Reading a minibinder interface on a bacterial pyrophosphokinase

The target is bacterial 2-amino-4-hydroxy-6-hydroxymethyldihydropteridine pyrophosphokinase, an enzyme of folate synthesis. The binder is a helical minibinder of 73 residues.

Target sequence: MMSSKIAISMGGNIGCVEDNFHIAVEALCRAGISMINVSPVFSTAPVDCPPGTPDFHNAALTACCTMAPLELLDLCKQLEYAAGRPECYPRNAPRPLDLDIILYGDLVFEHDRLQIPHPRALERRFVLEPLAAIAPEWIFPTTGLTVKQHFERLSMNR

Starting binder: SEEDFREMIRQNREGLEEMKRRGATAKHYELQLKLIKVHLRKAKEKGYDEEDYEEMERIYERLRELLEEVRRR

Predicted structure:
């Protein structure tokens, strides 16, 4: 059975965000995801959001996975739903848990429900910074550059 | 594989330094300790290099010490 190295971005800004991250990690373990490492949690002030919007908290995880990409997506969606993500969130509304698949081995995957690597990861400090803290030398197959190289490029560009 | 375990050691070393700098909650330290224990168990079962285990054990002990400091507060 073939296993792939995966990277997942975790985010949230409502409720006990760290508890939601930890519940998600435990559920991934129970589903057979192995070799899990989790980054420290990074906090970000909301930008262009209604007054009183809580800070976002983000972390990344890396792991080994034998699920197909769409099966992993379905699991992530179920975990988001269990954390209380109603379908009708207003834009910029607080979110208890977001799980985004960033990398799945060296796969470039295009499907109506899922693109890997995540199409906006390279523009997002809140994705690249936590991931660089634990997997700086992992490579985005679409560019051939490492996570660290992309984080440095993003940090330099204004 | 053994290279995967070395990568995990690097990931955990970098993560430890960041948690020392930023602080972390008791719950987050507890999660990290649980994950490292699983990794150590698997590495011992597979007979990976002893020096690598010992490095991961040092990271484990440092995290355990940080957890105890947080619990005293």
């Amino acid at each position: 059975m073939m296993s792939s190295k995966i990277a997942i971005s975790m985010g949230g800004n409502i409720g006990c965000v760290e508890d939601n991250f930890h519940i998600a990690v435990e559920a991934l373990c129970r589903a057979g995801i192995s070799m899990i490492n989790v980054s420290p949690v990074f906090s970000t002030a909301p930008v262009d959001c209604p007054p009183g919007t809580p800070d976002f908290h983000n972390a990344a995880l890396t792991a080994c996975c034998t699920m197909a990409p769409l099966e992993l997506l379905d699991l992530c969606k179920q975990l988001e739903y269990a954390a209380g993500r109603p379908e009708c969130y207003p834009r910029n509304a607080p979110r208890p848990l977001d799980l985004d698949i960033i990398l799945y081995g060296d796969l470039v995957f295009e499907h109506d429900r899922l693109q890997i690597p995540h199409p906006r990861a390279l523009e997002r400090r809140f994705v690249l910074e936590p991931l660089a803290a634990i997997a700086p030398e992992w490579i985005f197959p679409t560019t051939g550059l490492t996570v660290k190289q992309h984080f440095e490029r993003l940090s330099m560009n204004r | 594989s053994e290279e995967d375990f070395r990568e995990m050691i690097r990931q955990n070393r970098e993560g430890l330094e960041e948690m020392k700098r930023r602080g972390a909650t008791a719950k987050h330290y507890e999660l990290q300790l649980k994950l490292i224990k699983v990794h150590l168990r698997k590495a011992k079962e597979k007979g990976y290099d002893e020096e690598d285990y010992e490095e991961m054990e040092r990271i484990y002990e440092r995290l355990r010490e940080l957890l105890e400091e947080v619990r005293r507060r």

The site on the target includes a helix running through Asp19, His22 and Glu26, a mostly loop segment from Met35 to Phe42, and a neighboring patch from Ala133 to Trp138. All structures and outcomes here come from a computational model and remain unverified by experiment. Each mutant is compared with the template, meaning the best design so far. The first template is the starting binder, which the model cannot place on the target with confidence.

Q: What does Q11R, in the binder's first helix, do?

A: It ranks lower and is dropped. Neither design has a reliable pose, so there are no contacts to explain the difference.

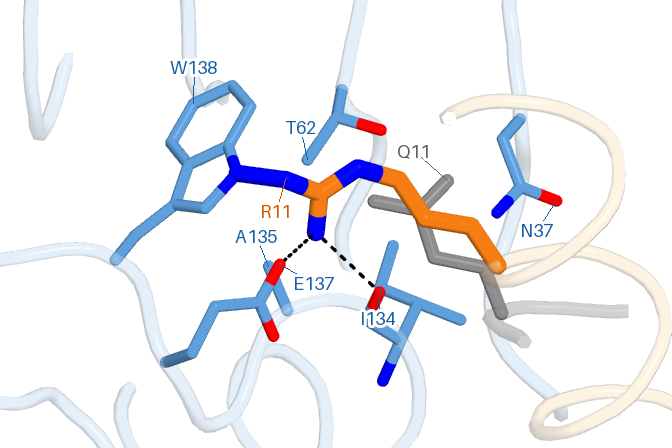
Q11R, with the old side chain in gray, the new one in orange, and target residues including Asn37, Thr62 and Trp138 in blue. Only one of the repeated predictions is pictured each time, with dashes for its possible hydrogen bonds; the text counts only contacts that most of the models share.

Q: What about E14I, a turn further along?

A: This is predicted to strengthen binding greatly, and the mutant becomes the template. The binder now settles into a credible pose, with its Ile14 against the target's Pro136. A branched hydrocarbon probably suits the nonpolar proline ring better than a carboxylate, which is costly to remove from water.

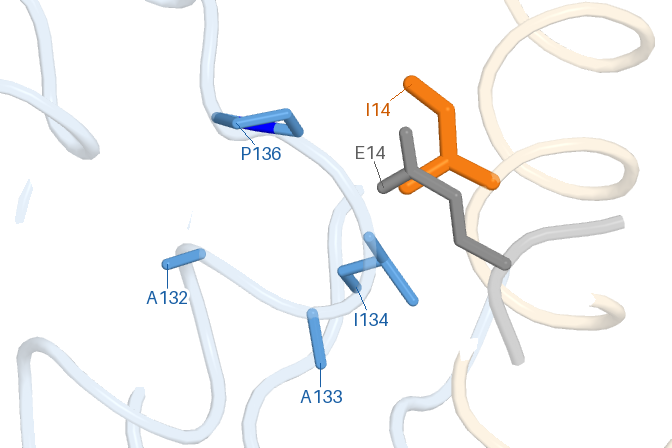
E14I beside target residues Ala133, Ile134 and Pro136.

Q: How does K34M, in the second helix, fare?

A: It is computed to be highly unfavorable. The template's Lys34 forms a salt bridge with the target's Glu26, and with methionine the model no longer places the binder reliably. Methionine has similar reach but no charge, which suggests that the charge matters here.

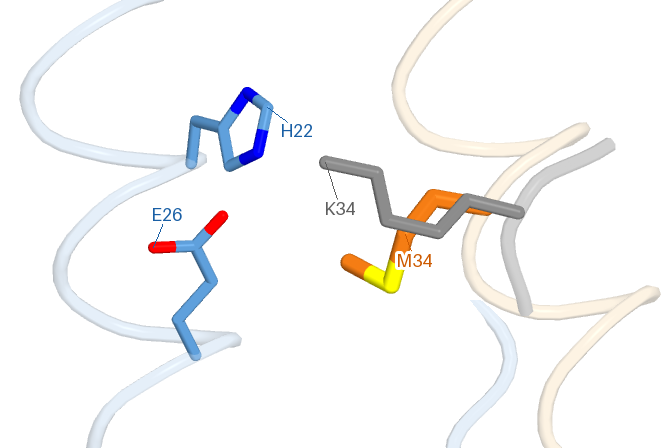
K34M near target residues His22 and Glu26.

Q: What happens with K27Y, near the start of that helix?

A: It ranks far lower. The binder's Lys27 pairs with the target's Asp19, whereas the tyrosine mutant has no dependable pose. The substitution both removes a charge and adds a bulky ring, and this mutant alone cannot separate those effects.

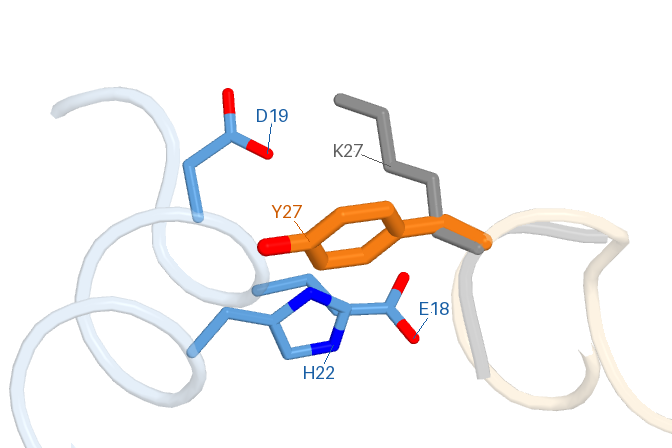
K27Y, laid onto the template's pose, with target residues Glu18, Asp19 and His22.

Q: And Q11F, back in the first helix?

A: The model predicts that it weakens binding sharply. In this template, Gln11 hydrogen-bonds to the target's Thr62 and rests against its Ile134. With phenylalanine the pose becomes uncertain, perhaps because a rigid, nonpolar ring cannot stand in for a flexible amide.

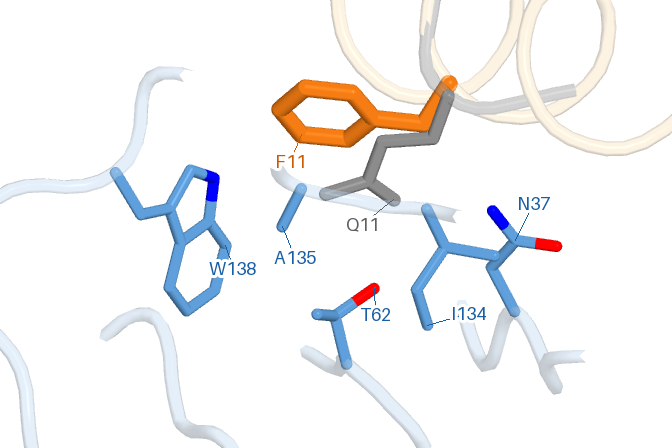
Q11F among target residues Thr62, Ile134 and Trp138.

Q: What comes of G15N, in the same helix?

A: It is predicted to be advantageous and is carried forward. The binder's Gly15 only grazes the target's Ala133 and Ile134. Asn15 lies against Ile134 and hydrogen-bonds to Asn37 and the backbone of Val38. Nearby, the binder's Gln11 gains a backbone-mediated bond with Asn37, and its Glu18 meets Pro40. The amide appears to fill a gap while supplying partners for the loop's polar groups.

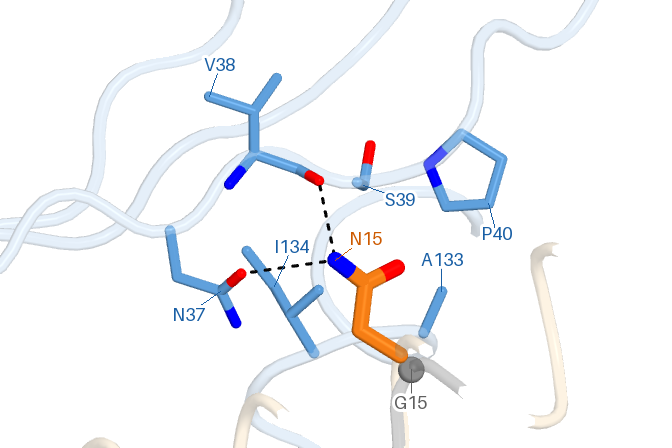
G15N with target residues Asn37, Val38, Ala133 and Ile134.

Q: What is the effect of L31D, midway along the second helix?

A: It is predicted to be severely damaging. The binder's Leu31 nestles against the target's His22, Val25 and Val38. Aspartate keeps touching His22 and hydrogen-bonds to it, but leaves the valines, and the binder's Gln11 and His28 also lose packing. A new polar bond seems poor compensation for uncovering a hydrophobic patch.

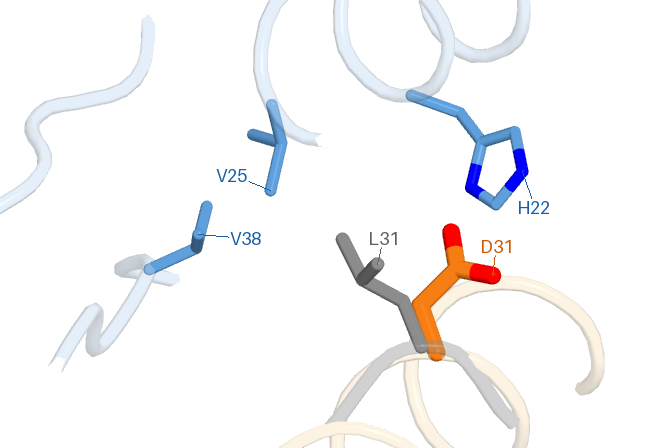
L31D facing target residues His22, Val25 and Val38.

Q: How about Q32M, next door?

A: It is predicted to be tolerated, with no clear gain, so the template stays. The binder's Gln32 hydrogen-bonds to the target's Asn37 and the Val38 backbone, while methionine merely brushes them. The binder's His28 also loses its bond to Val38. The contacts do not explain why these losses cost so little.

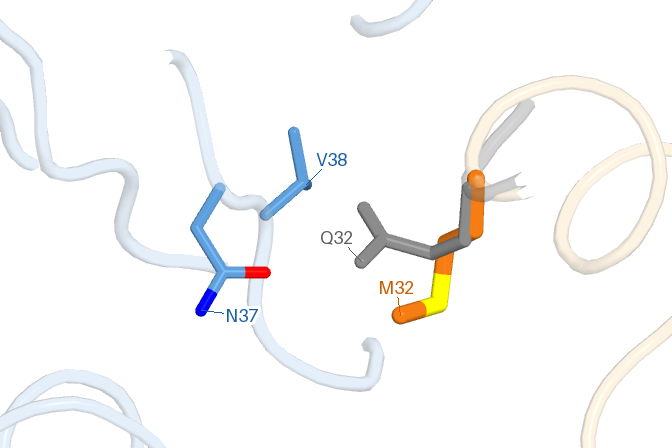
Q32M beside target residues Asn37 and Val38.

Q: Where does Q11H rank?

A: It ranks lower. The template's Gln11 has hydrogen bonds involving the target's Asn37 and Thr62. Histidine gives these up and instead leans on Ile134, Ala135 and Trp138, while the binder's Glu7 gains a salt bridge to the target's Lys5. The ring finds surface to cover, but apparently not enough to replace what glutamine offers.

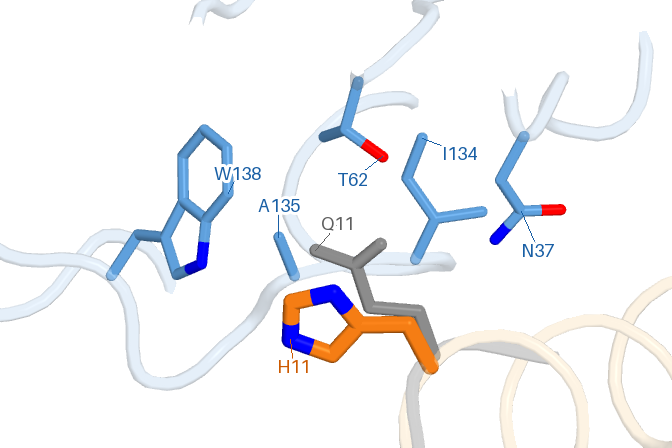
Q11H with target residues Asn37, Thr62, Ile134, Ala135 and Trp138.

Q: What follows from E18R/R22E, which swaps charges late in the first helix?

A: The pair is computed to be very unfavorable. The binder's Glu18 lies against the target's Pro40 and Ala133, and its Arg22 against Pro40 and Phe42. After the swap no trustworthy pose remains. These charged residues serve as packing surfaces, so their shapes may matter, though neither substitution can be blamed separately.

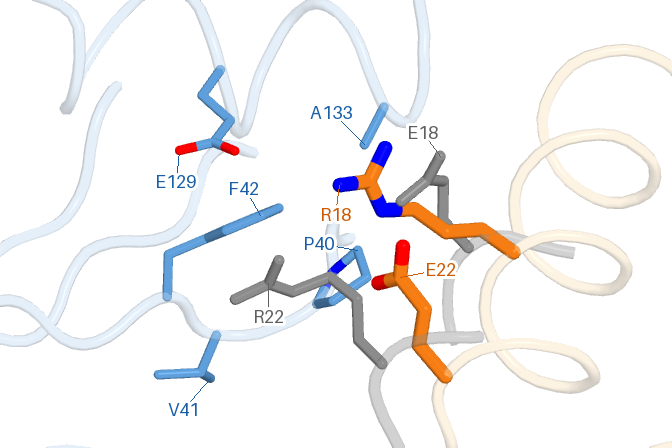
E18R/R22E near target residues Pro40, Phe42, Glu129 and Ala133.

Q: What does E7L/H39A, with one substitution in each helix, produce?

A: Together they are predicted to strengthen binding substantially, and both enter the template. The binder's Glu7 hydrogen-bonds to the target's Trp138, whereas Leu7 packs against that ring and Lys5. Ala39 keeps the contact that His39 makes with the target's Met35 but loses a bond to the Ile36 backbone.

Elsewhere, the binder's Asp4 bonds to Ser3, its Ile14 reaches Ile134, and its Gln11 shifts from Thr62 and Ile134 toward Asn37. Better nonpolar packing is a plausible cause, but the credit belongs to the pair.

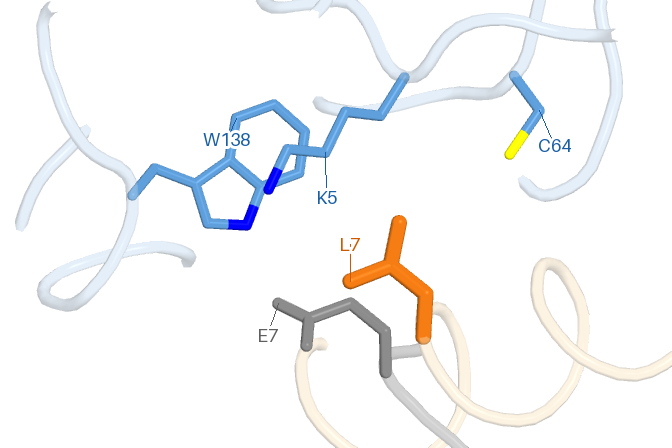
E7L with target residues Lys5, Cys64 and Trp138.

Q: What does the model make of K34R?

A: It ranks about level with the template and is not kept. The binder's Arg34 makes the same salt bridge to the target's Glu26 as lysine does. Alongside K34M, this suggests that the position needs a positive charge and that either side chain can provide it.

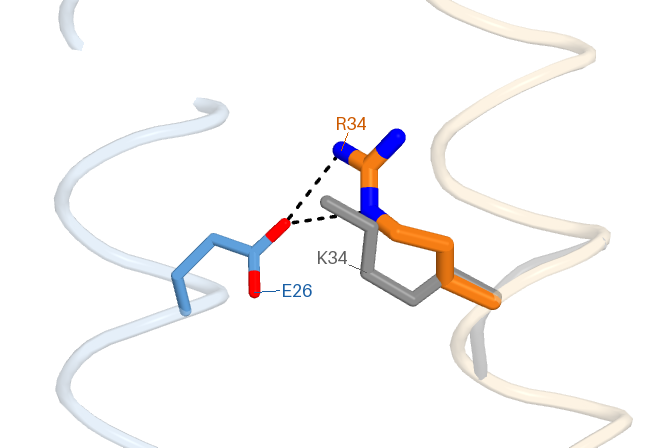
K34R opposite the target's Glu26.

Q: And what of K27P?

A: This is computed to be roughly neutral, leaving the template unchanged. The binder's Pro27 gives up the salt bridge to the target's Asp19 and only skims His22. That bridge therefore looks dispensable in this template, and the result for K27Y may owe more to tyrosine's bulk than to lost charge. Proline is often accommodated in a helix's first turn, where it disrupts little backbone bonding.

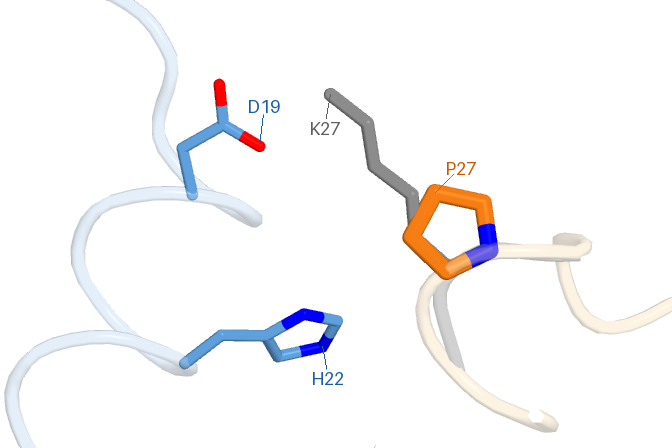
K27P near target residues Asp19 and His22.

Q: How does the neighboring H28Y turn out?

A: It is predicted to weaken binding markedly. The binder's His28 hydrogen-bonds to the backbone of the target's Val38 and Ser39 and packs against Ser39 and Pro40. Tyrosine keeps all of this except the Ser39 bond, but the binder's Gln11, Ile14 and Asn15 lose packing. The larger ring may be nudging the first helix out of position.

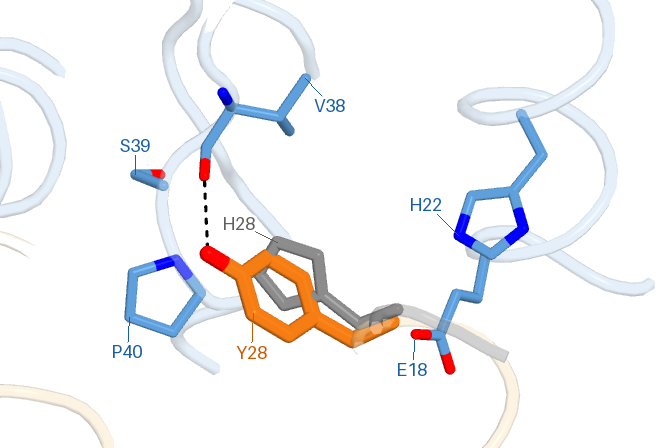
H28Y alongside target residues Val38, Ser39 and Pro40.

Q: What about N12S, in the first helix?

A: It is computed to be favorable and joins the template. The binder's Asn12 hardly reaches the target's Asn37, but Ser12 hydrogen-bonds to it. The backbone-mediated bond with Asn37 passes from the binder's Gln11 to its Met8, and Gln11 now bonds to Trp138. Although His28 loses its Ser39 bond, the small hydroxyl seems to give a better fit overall.

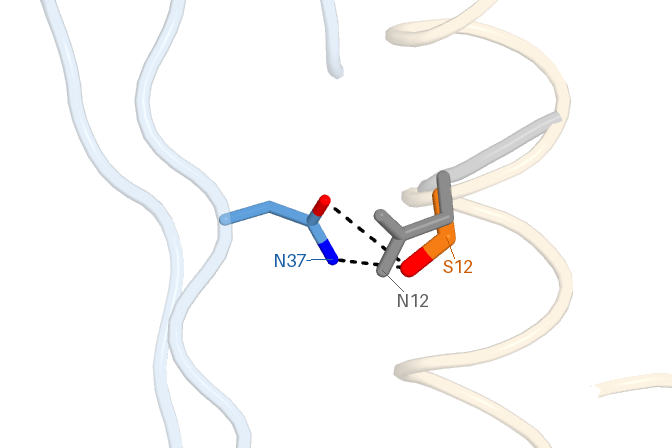
N12S next to the target's Asn37.

Q: What results from H28L/Q32R, both in the second helix?

A: The mutant ranks far lower. The template's His28 bonds to the target's Val38 backbone, and its Gln32 to Asn37 and the Ile36 and Val38 backbone. Leu28 retains only packing on Pro40, and Arg32 scarcely touches the loop. The earlier tolerance of Q32M casts suspicion on H28L, but arginine could do harm of its own.

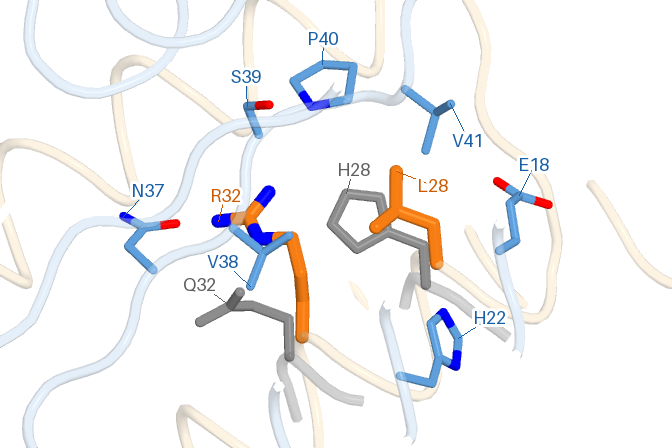
H28L/Q32R by target residues Asn37, Val38, Ser39 and Pro40.

Q: How does Q11E/M19I, both in the first helix, compare?

A: It is predicted to be damaging. Like glutamine, the binder's Glu11 bonds to the target's Trp138, and it adds a bond to Thr62. However, Ile19 largely gives up Met19's contact with the target's Pro40, the binder's Ser12 loses Asn37, and its Leu7 leaves Trp138. The cause could be a partly buried charge, the shorter reach of isoleucine, or both.

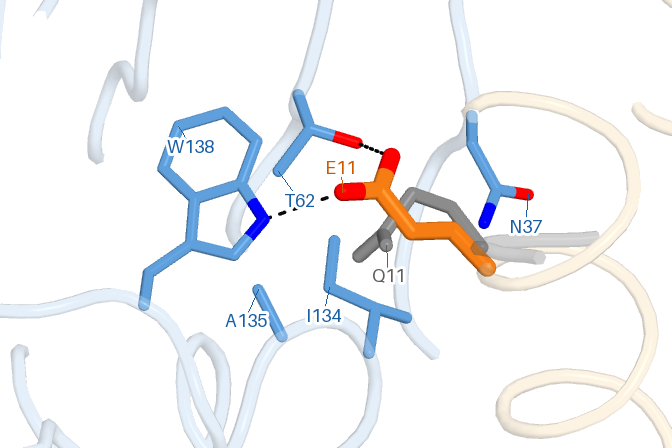
Q11E among target residues Asn37, Thr62 and Trp138.

Q: What happens with L7V/M19Y?

A: The combination is predicted to be tolerated, ranking about the same, and is not adopted. The binder's Val7 loses leucine's packing on the target's Lys5 and only grazes Trp138. Its Tyr19 keeps the Pro40 contact and adds Ser39 and a bond to the Val38 backbone, while its Asn15 and His28 each lose a bond to that loop. Gains and losses may simply cancel.

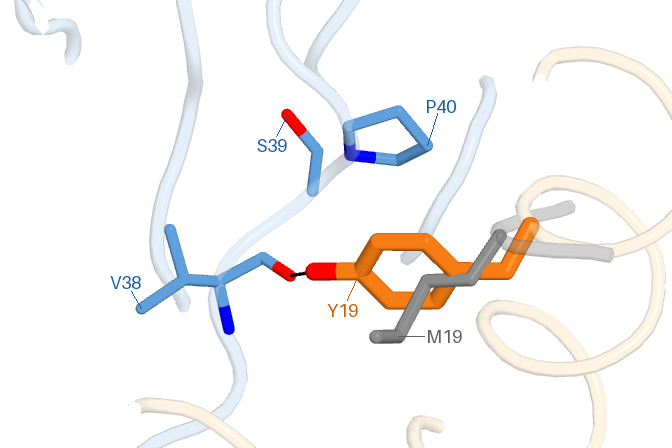
M19Y with target residues Val38, Ser39 and Pro40.

Q: And Q11W/L35I, with a substitution in each helix?

A: The model predicts much weaker binding. The template's Gln11 fits against the target's Asn37 and Trp138, and its Leu35 against Val25, Cys29 and Ile36. The mutant cannot be placed with confidence. Trouble with tryptophan would agree with the other rings tried at position 11, but isoleucine's different branching may also spoil the fit.

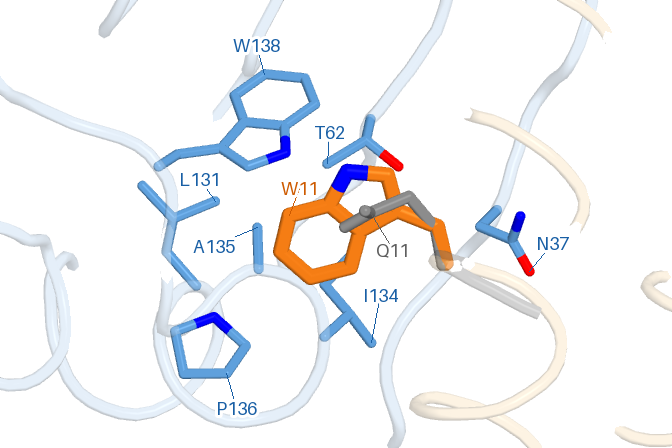
Q11W, laid onto the template's pose, with target residues Asn37, Thr62, Ile134 and Trp138.

The best design overall is the template carrying E7L/N12S/E14I/G15N/H39A. It ranks far higher than the starting binder, and its predicted interface is confident.

Final binder: SEEDFRLMIRQSRINLEEMKRRGATAKHYELQLKLIKVALRKAKEKGYDEEDYEEMERIYERLRELLEEVRRR

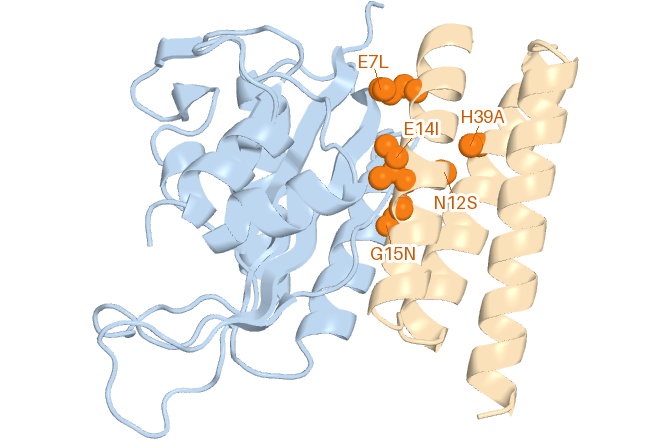
The final complex, with the target in pale blue, the binder in pale orange, and side chains that differ from the start as orange spheres.

What, then, does this target want? The predictions favor a polar center flanked by nonpolar packing. At the center, the binder's Ser12, Asn15, His28 and Gln32 offer hydrogen bonds to the target's Ile36 to Val38 segment, although methionine is tolerated at position 32. Glutamine is preferred at binder position 11, beside the target's Asn37 and Trp138.

On one flank, the predictions favor isoleucine at binder position 14 against Ile134 and Pro136, and leucine at 7 against Trp138, the latter supported only together with Ala39. On the other, the binder's Leu31 and Leu35 cover the patch around Val25, and lysine or arginine at 34 pairs with Glu26. The binder's Glu18, Met19 and Arg22 complete the surface over Pro40.

The predictions argue against rings or arginine at binder position 11, tyrosine at 27 or 28, aspartate at 31, loss of the charge at 34, and swapping the charges at 18 and 22. Throughout, an added hydrogen bond appears worthwhile only when the surrounding fit survives.